The target is a glycosyltransferase from Aquimarina.

Target sequence: MKTGIIIPCNNKDKSFDITVFLNFIQKENDFHLCFVNDGSKNKSIDKLENIQSSYPHKTSIINIKKNSAKAAAVRAGAKYLQNRNDIRLVELPL

Starting nanobody, numbered sequentially rather than by an antibody scheme: QVQLVESGGGSVQAGGSLRLSCAASGSTFDINLMAWFRQAPGKGREGVAVIADGRTYADAVKGRFTISQDNAKNTLYLQMNSLKPEDTAMYYCAAAEYYFYGGNPYPLEQYDYWGQGTQVTVSS

A model of the two together, with the target as the first chain:
């Protein structure tokens, strides 16, 4: 059983540092990272797809409507992780 | 919870047109993907059209069917023109709280909510 982490990828001016997530997920087997892409002008989707391809058992990418608020991303991520059979605990971002 | 109710089905001769509606009620602000599916007798349920940021259509209906939605009324539409006998099926509205990008845009397991369906019958 894993802990799910919701990671909203909506348009934040602060850097979305893919290296932090790569370093974390390389070392961890008890976590599943759920990235929530809201379709805004976020250029990170190619980087997220690379992470997901490298760690398909530890990461997921889900999509919601363009320009959704962070709260909407959190709700969608929670719904996705609750629907999985391998998640015991869901953690919010930050 | 979300409820979906389809309407607008019926019988029409080949070459005719129909407009399907799907009224959504309940927690509709959590819906991020809506689609039309259909199921002909003795066949599996197949995707027809999907609307999210853009619109995607099955090859068999491109140029003939148009998906649209009215967010103020929480209603999804399917305008079906130039109908053919092979379009005869039960048509279902479906909705999801999230979706996956990639491959097949119509995996049945992606959709959380389904309507009861509306029958479309196209005679020669």
């Amino acid at each position: 059983m894993k802990t799910g982490i919701i990671i909203p990828c909506n348009n934040k001016d602060k850097s979305f540092d893919i290296t932090v997530f790569l370093n974390f997920i390389q070392k961890e087997n008890d976590f599943h990272l759920c990235f929530v892409n809201d379709g805004s002008k976020n250029k990170s989707i190619d980087k997220l797809e690379n992470i997901q391809s490298s760690y398909p058992h530890k990461t997921s990418i889900i999509n919601i409507k363009k320009n959704s608020a962070k709260a909407a991303a959190v709700r969608a991520g929670a719904k996705y992780l609750q629907n999985r059979n391998d998640i015991r605990l869901v953690e919010l971002p930050l | 919870q979300v409820q979906l109710v389809e309407s607008g089905g019926g019988s029409v001769q080949a070459g005719g047109s129909l407009r399907l509606s799907c009224a959504a009620s309940g927690s509709t602000f959590d819906i991020n993907l809506m689609a039309w599916f259909r199921q002909a007798p003795g066949k599996g349920r197949e995707g027809v059209a999907v609307i999210a940021d853009g619109r995607t259509y099955a090859d068999a209906v491109k140029g003939r069917f148009t998906i649209s939605q009215d967010n103020a009324k929480n209603t999804l539409y399917l305008q079906m023109n130039s109908l053919k006998p092979e379009d005869t099926a039960m048509y279902y509205c479906a909705a999801a709280e999230y979706y996956f990008y990639g491959g097949n845009p119509y995996p049945l397991e992606q959709y959380d909510y389904w309507g009861q369906g509306t029958q479309v019958t196209v005679s020669s």

All structures here, and all statements about binding, come from computation rather than experiment.

The first round makes F29N and Y98I in the nanobody. Phe29, in CDR1, rests on the target's Arg75, while Tyr98, in CDR3, packs against the target's Ile62, Lys79 and Tyr80 and hydrogen-bonds to its Asn83. The modelled interface deteriorates sharply, leaving no reliable pose. Isoleucine may be too short to reach everything the ring did, though either replacement could be responsible.

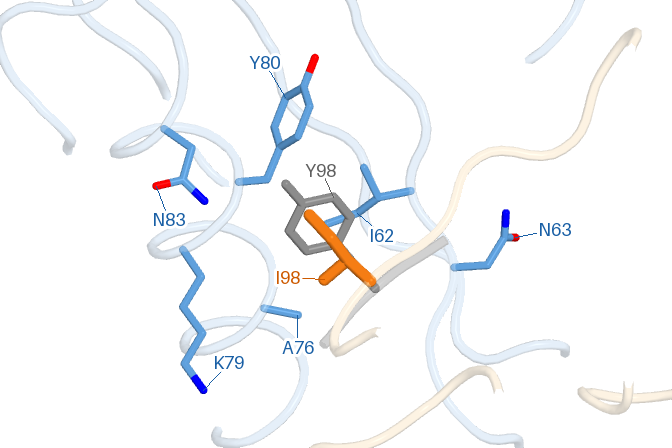
Y98I near target Ile62, Lys79, Tyr80 and Asn83, with the old side chain gray, the new one orange and target residues blue. Here and below, any dashes link polar atoms that lie close in one sampled model; some don't hold up in repeat predictions, and the text doesn't count them.

Round 2 returns to the starting design with F29A and E97M, removing the ring on the target's Arg75 and a CDR3 glutamate that lies against its Lys79. The modelled interface improves, and this becomes the reference, the best design so far. Ala29 only grazes the target's Lys65, but Met97 packs on both Arg75 and Lys79. These helix residues have long aliphatic stems, which plausibly suit a flexible, nonpolar partner. The two replacements share the credit.

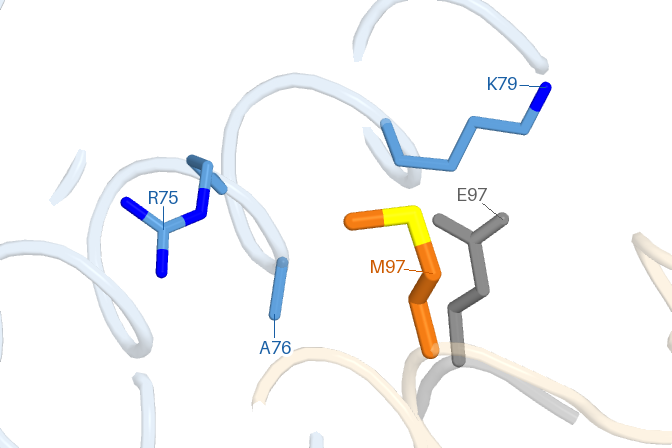
E97M beside target Arg75, Ala76 and Lys79.

Next come N32L, M97N, F100Y and Y101S. Asn32 packs on the target's Ile64 and Lys65 and hydrogen-bonds to the Lys65 backbone. In CDR3, Met97 covers target Arg75 and Lys79, Phe100 meets Ile62 and Tyr80, and Tyr101 brushes Asn63. The result is a severe deterioration of the modelled interface, with no trustworthy placement. Leucine has no side-chain hydrogen bond to offer and asparagine lacks methionine's nonpolar reach, so both are suspects.

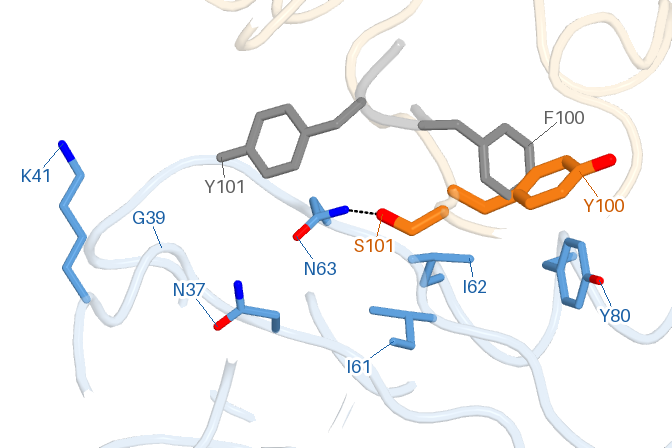
F100Y and Y101S near target Ile62, Asn63 and Tyr80.

Round 4 combines D30G, N32G, Y99H and F100Y. Asp30 forms a salt bridge with the target's Arg75, Asn32 holds its Lys65 backbone, and Phe100 lies on its Ile62 and Tyr80. Tyr99 pairs backbone to backbone with target Asn63 and packs on Asn63 and Ile64. The modelled interface deteriorates badly. No dependable pose emerges, perhaps because the glycines strip CDR1 of its polar anchors and loosen the loop.

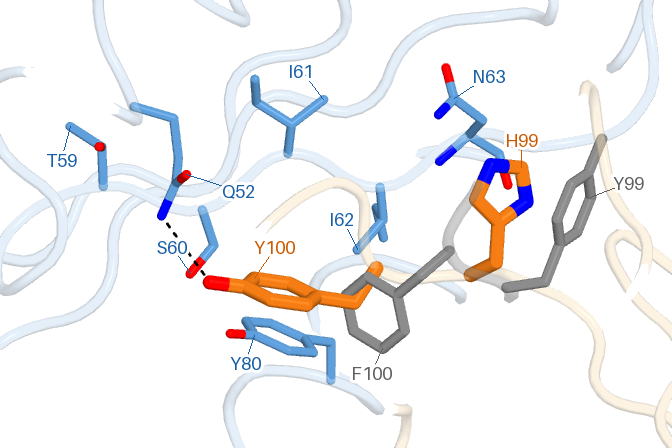
F100Y and Y99H near target Ile61, Ile62, Asn63 and Tyr80.

In round 5 the replacements are T28S, A29L, Y98L and F100I. Thr28 and Ala29 only skim the target's Lys65, whereas Tyr98 and Phe100 both press on its Ile62 and Tyr80. Again the modelled interface deteriorates steeply, and the complex cannot be placed with confidence. Branched aliphatic side chains keep the hydrophobicity but lose the flat ring faces, which suggests that shape matters on this patch.

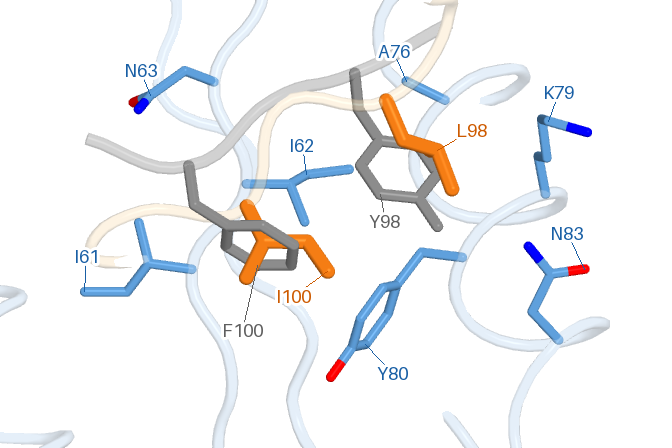
Y98L and F100I near target Ile62, Lys79 and Tyr80.

Round 6 makes Y98F and Y99L. Tyr98 uses its hydroxyl to reach the target's Asn83, and Tyr99 lies along its Asn63 and Ile64. A large deterioration of the modelled interface follows, without a credible pose. Phenylalanine keeps the ring at 98 while leucine gives it up at 99, making Y99L the likelier cause, although this round cannot separate them.

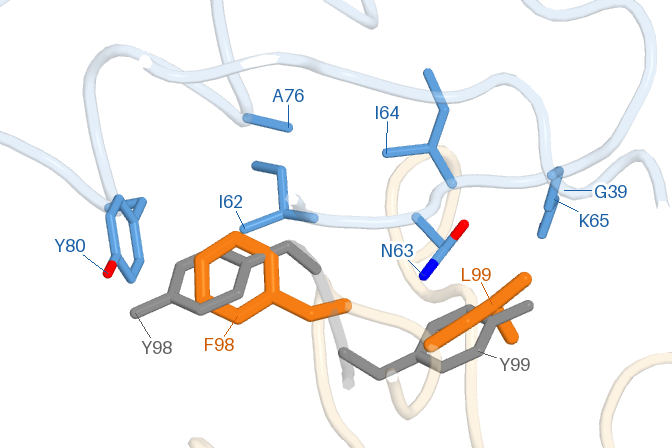
Y98F and Y99L near target Ile62, Asn63, Ile64 and Tyr80.

Round 7 brings N32S, Y98W, Y99E and D112V. Asn32 holds the target's Ile64–Lys65 loop, Tyr98 sits among its Ile62, Lys79 and Tyr80, Tyr99 follows its Asn63 and Ile64, and Asp112 in CDR3 forms a salt bridge with its Lys79. The modelled interface deteriorates, though a pose survives. Ser32 keeps the hydrogen bond to the Lys65 backbone, and Trp98 keeps the packing but not the Asn83 bond. Glu99 retains the backbone pairing but lets go of Ile64, and Val112 touches Lys79 without balancing its charge. Phe100 also leaves Ile62 and Tyr80. These losses apparently outweigh a new contact between Met97 and target Ala76.

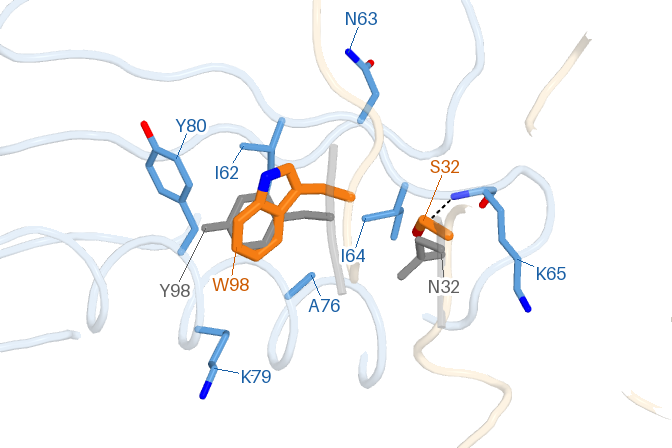
Y98W and N32S near target Ile62, Ile64, Lys65, Lys79 and Tyr80.

T28N and Y57L make up round 8. Thr28 is at the fringe of the target's Lys65, and Tyr57, in CDR2, has no persistent contact. Here the modelled interface improves, and both replacements enter the reference. Asn28 hydrogen-bonds to Lys65 through its backbone, and the nanobody's Asp53 now packs on that lysine while Asn32 stops doing so. Leu57 still makes no steady contact. The loops may have settled better around Lys65, but the contacts do not show which replacement brings that about.

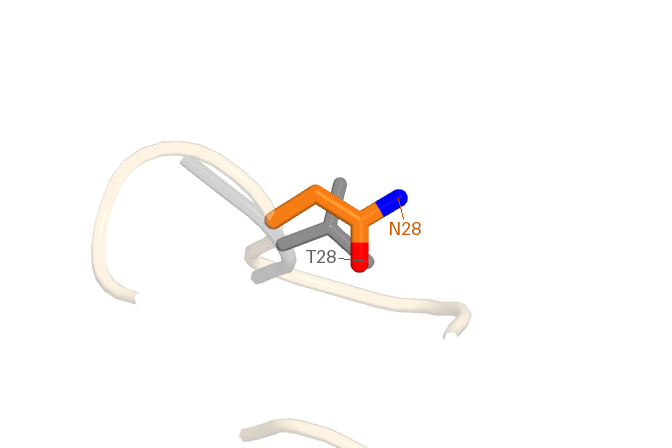
T28N, with no target residue close enough to be drawn.

Round 9 tries N28F and Y98N, changing the residue whose backbone bonds to the target's Lys65 and the ring that meets its Ile62, Lys79 and Tyr80. The modelled interface deteriorates greatly, and the pose becomes uncertain. A small amide at 98 would leave that largely nonpolar surface uncovered, and a bulky Phe28 might also disturb CDR1.

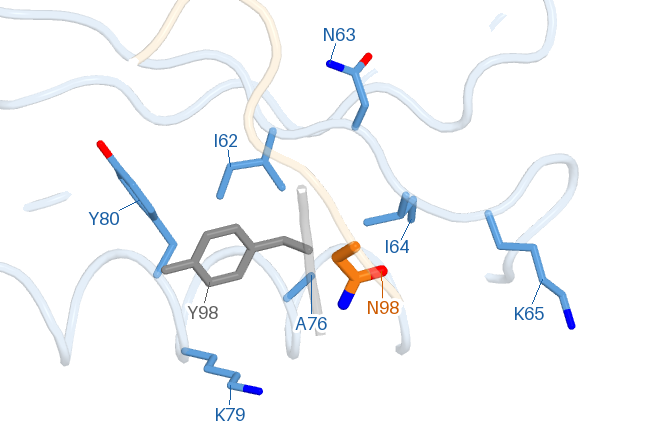
Y98N near target Ile62, Lys79 and Tyr80.

With Y98H and Y99H, round 10 replaces the tyrosines that lie on the target's Ile62, Lys79 and Tyr80 and along its Asn63 and Ile64. The modelled interface suffers a major deterioration, with no convincing pose. Histidine is aromatic but smaller and more polar, so a ring alone appears insufficient for at least one of these positions.

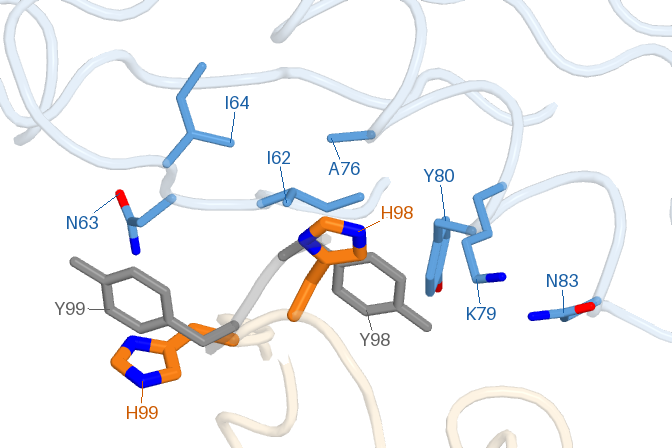
Y98H and Y99H near target Ile62, Asn63, Ile64 and Tyr80.

Round 11 pairs Y98D with D112G. Both old residues contact the target's Lys79, Tyr98 by packing and Asp112 through a salt bridge. The modelled interface deteriorates drastically and no pose is well supported. An acid at 98 evidently does not make up for these losses, probably because its charge would lie against the hydrophobic side chain of target Ile62.

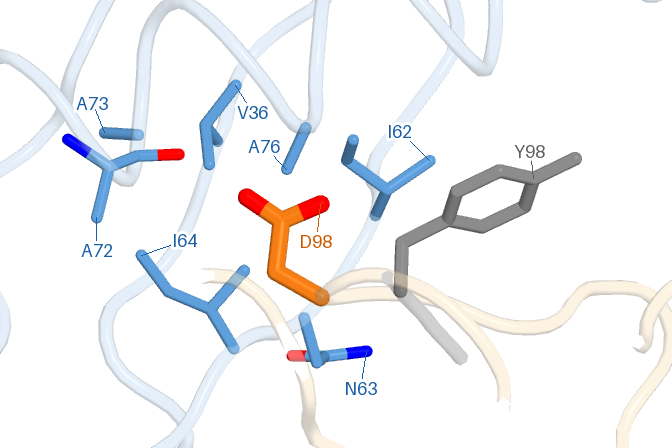
Y98D laid onto the earlier design's pose, near target Ile62, Ile64 and Ala76.

Round 12 introduces A29W and D112F. Ala29 lightly touches the target's Lys65, Ala72 and Arg75, and Asp112 pairs with its Lys79. The modelled interface deteriorates heavily. For all its size, Trp29 only brushes Arg75. Phe112 packs on Lys79 and target Asn83, but the salt bridge is gone, as is the bond from Tyr98 to Asn83. Extra bulk seems a poor exchange for these polar contacts.

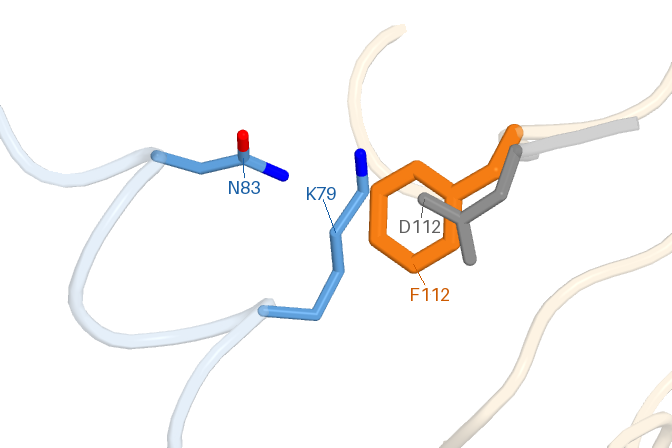
D112F beside target Lys79 and Asn83.

In round 13, A29M and D30W alter the marginally contacting Ala29 and its neighbour Asp30, the charge partner of the target's Arg75. The deterioration in the modelled interface is large. Met29 merely grazes target Lys65, while Trp30 packs on target Ala72 and Arg75. Tryptophan can stack against arginine but cannot neutralize it, so the missing salt bridge is a reasonable explanation.

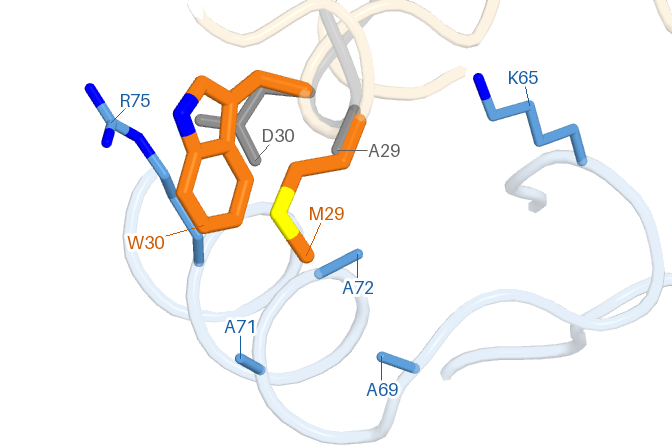
D30W and A29M near target Lys65, Ala72 and Arg75.

Round 14 makes D30P, Y98I, F100L and D112L. The aspartates pair with the target's Arg75 and Lys79, and the rings pack on its Ile62 and Tyr80. The modelled interface deteriorates severely, yielding no reliable arrangement. With charge pairing and aromatic packing removed together, and proline constraining CDR1, no single cause can be picked out.

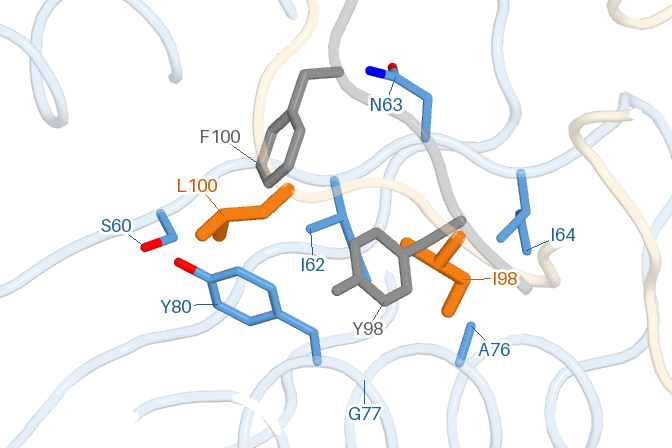
Y98I and F100L laid onto the earlier design's pose, near target Ile62, Ala76 and Tyr80.

N28T and D112L follow in round 15. Asn28 bonds through its backbone to the target's Lys65, and Asp112 forms the salt bridge with its Lys79. Once more the modelled interface deteriorates sharply. Thr28 has no lasting contact, and Leu112 simply rests on Lys79. Tyr98 loses its bond to target Asn83 and Tyr99 part of its hydrogen bonding to target Asn63, although Tyr101 gains packing and a hydrogen bond with target Glu49. As with valine and phenylalanine at 112, packing on the lysine seems no substitute for matching its charge.

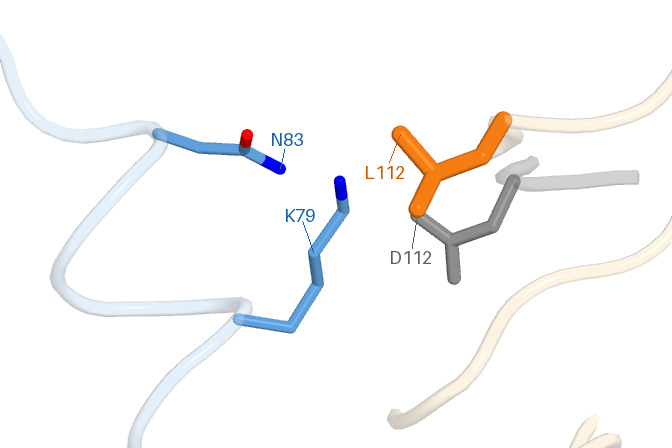
D112L beside target Lys79 and Asn83.

Round 16 tests Y99R and F100H, where Tyr99 lies on the target's Asn63 and Ile64 and Phe100 on its Ile62 and Tyr80. The modelled interface deteriorates by a wide margin. Arg99 keeps the backbone pairing with Asn63 but loses Ile64 and the additional hydrogen bond to Asn63, and His100 retains only Tyr80. Tyr101 reaches target Glu49 and pairs with the backbone of target Ile61, without rescuing the design. Polar side chains probably cover the isoleucines poorly.

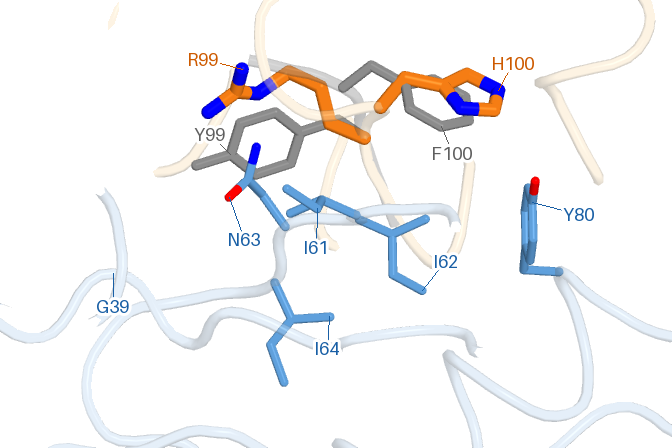
Y99R and F100H near target Ile62, Asn63, Ile64 and Tyr80.

Round 17 combines I31V, Y98F, Y99F and Y101R. The Ile31 backbone bonds to the target's Lys65, Tyr98 and Tyr99 cover its Ile62–Ile64 stretch, with Tyr98 also reaching Lys79, Tyr80 and Asn83, and Tyr101 packs on its Asn63. The modelled interface improves, and all four replacements pass into the reference. Val31 and the phenylalanines preserve the old contacts, apart from the Asn83 bond. Arg101 packs on the target's helical Ile45 and Glu49 and forms a salt bridge with Glu49, the most evident source of the gain. The tolerance of Phe98 also points back to Leu99 as the problem in round 6.

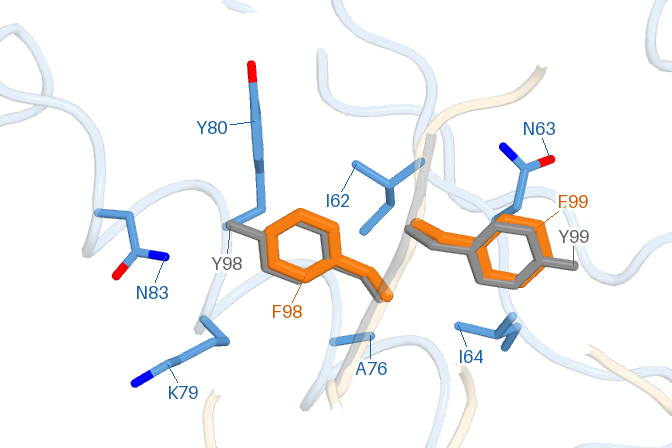
Y98F and Y99F near target Ile62, Asn63, Ile64, Lys79 and Tyr80.

Round 18 makes F98Y and F99Y, returning hydroxyls to the rings on the target's Ile62, Lys79 and Tyr80 and on its Asn63 and Ile64. The modelled interface is essentially unchanged, so the reference keeps its phenylalanines. Tyr98 regains the bond to target Asn83, and Tyr99 makes the same contacts as Phe99. The hydroxyls therefore appear dispensable, and the previous gain probably comes from Y101R, I31V or both.

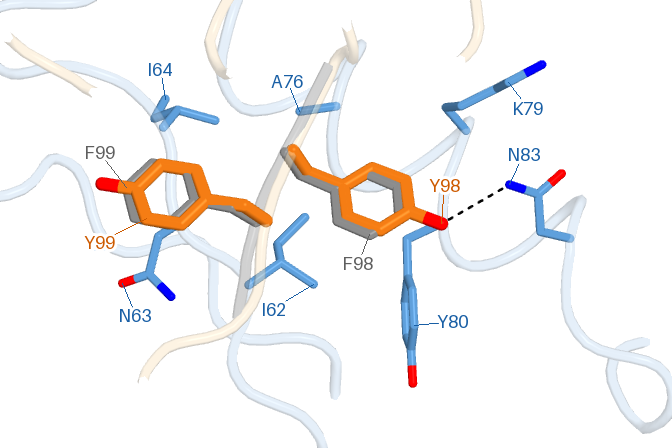
F98Y and F99Y near target Ile62, Asn63, Ile64, Tyr80 and Asn83.

The best design overall is that of round 17, carrying T28N, F29A, I31V, Y57L, E97M, Y98F, Y99F and Y101R. Its interface is confidently predicted and far better in the model than that of the starting nanobody.

Final sequence: QVQLVESGGGSVQAGGSLRLSCAASGSNADVNLMAWFRQAPGKGREGVAVIADGRTLADAVKGRFTISQDNAKNTLYLQMNSLKPEDTAMYYCAAAMFFFRGGNPYPLEQYDYWGQGTQVTVSS

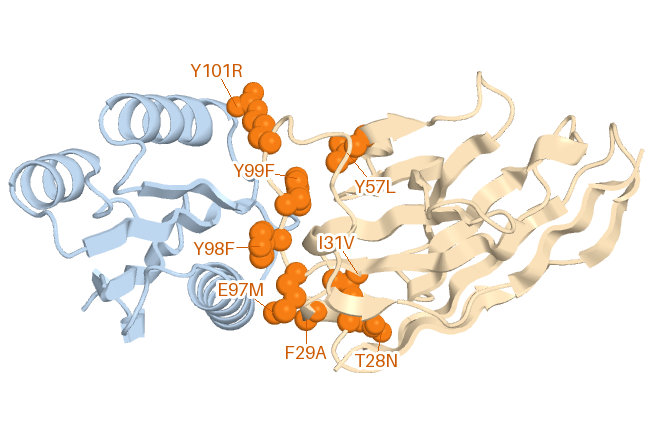
The final complex, with the target pale blue, the nanobody pale orange and side chains that differ from the start as orange spheres.

For this target, the predictions favor an aromatic CDR3 core surrounded by matched charges. Binder positions 98 and 99 take phenylalanine or tyrosine, with 98 against the target's Ile62, Lys79 and Tyr80, and 99 on its Ile64 while pairing with the Asn63 backbone. Phe100 is best kept against target Tyr80. Around this core, the binder's Asp30 meets target Arg75, Asp112 meets target Lys79 and Arg101 meets target Glu49, while Met97 lies across Arg75 and Lys79.

The target's Ile64–Lys66 loop is held by the backbones of binder residues 28 and 31, by the small polar side chain of Asn32, and by Asp53, which in the final model hydrogen-bonds to the Lys66 backbone. Alanine suffices at binder position 29.

The predictions disfavor aliphatic, charged or small polar residues, including histidine, at binder positions 98 to 100, as well as any loss of the acids at 30 and 112. Since every replacement was tested alongside others, these preferences are firmer as a pattern than for any single residue.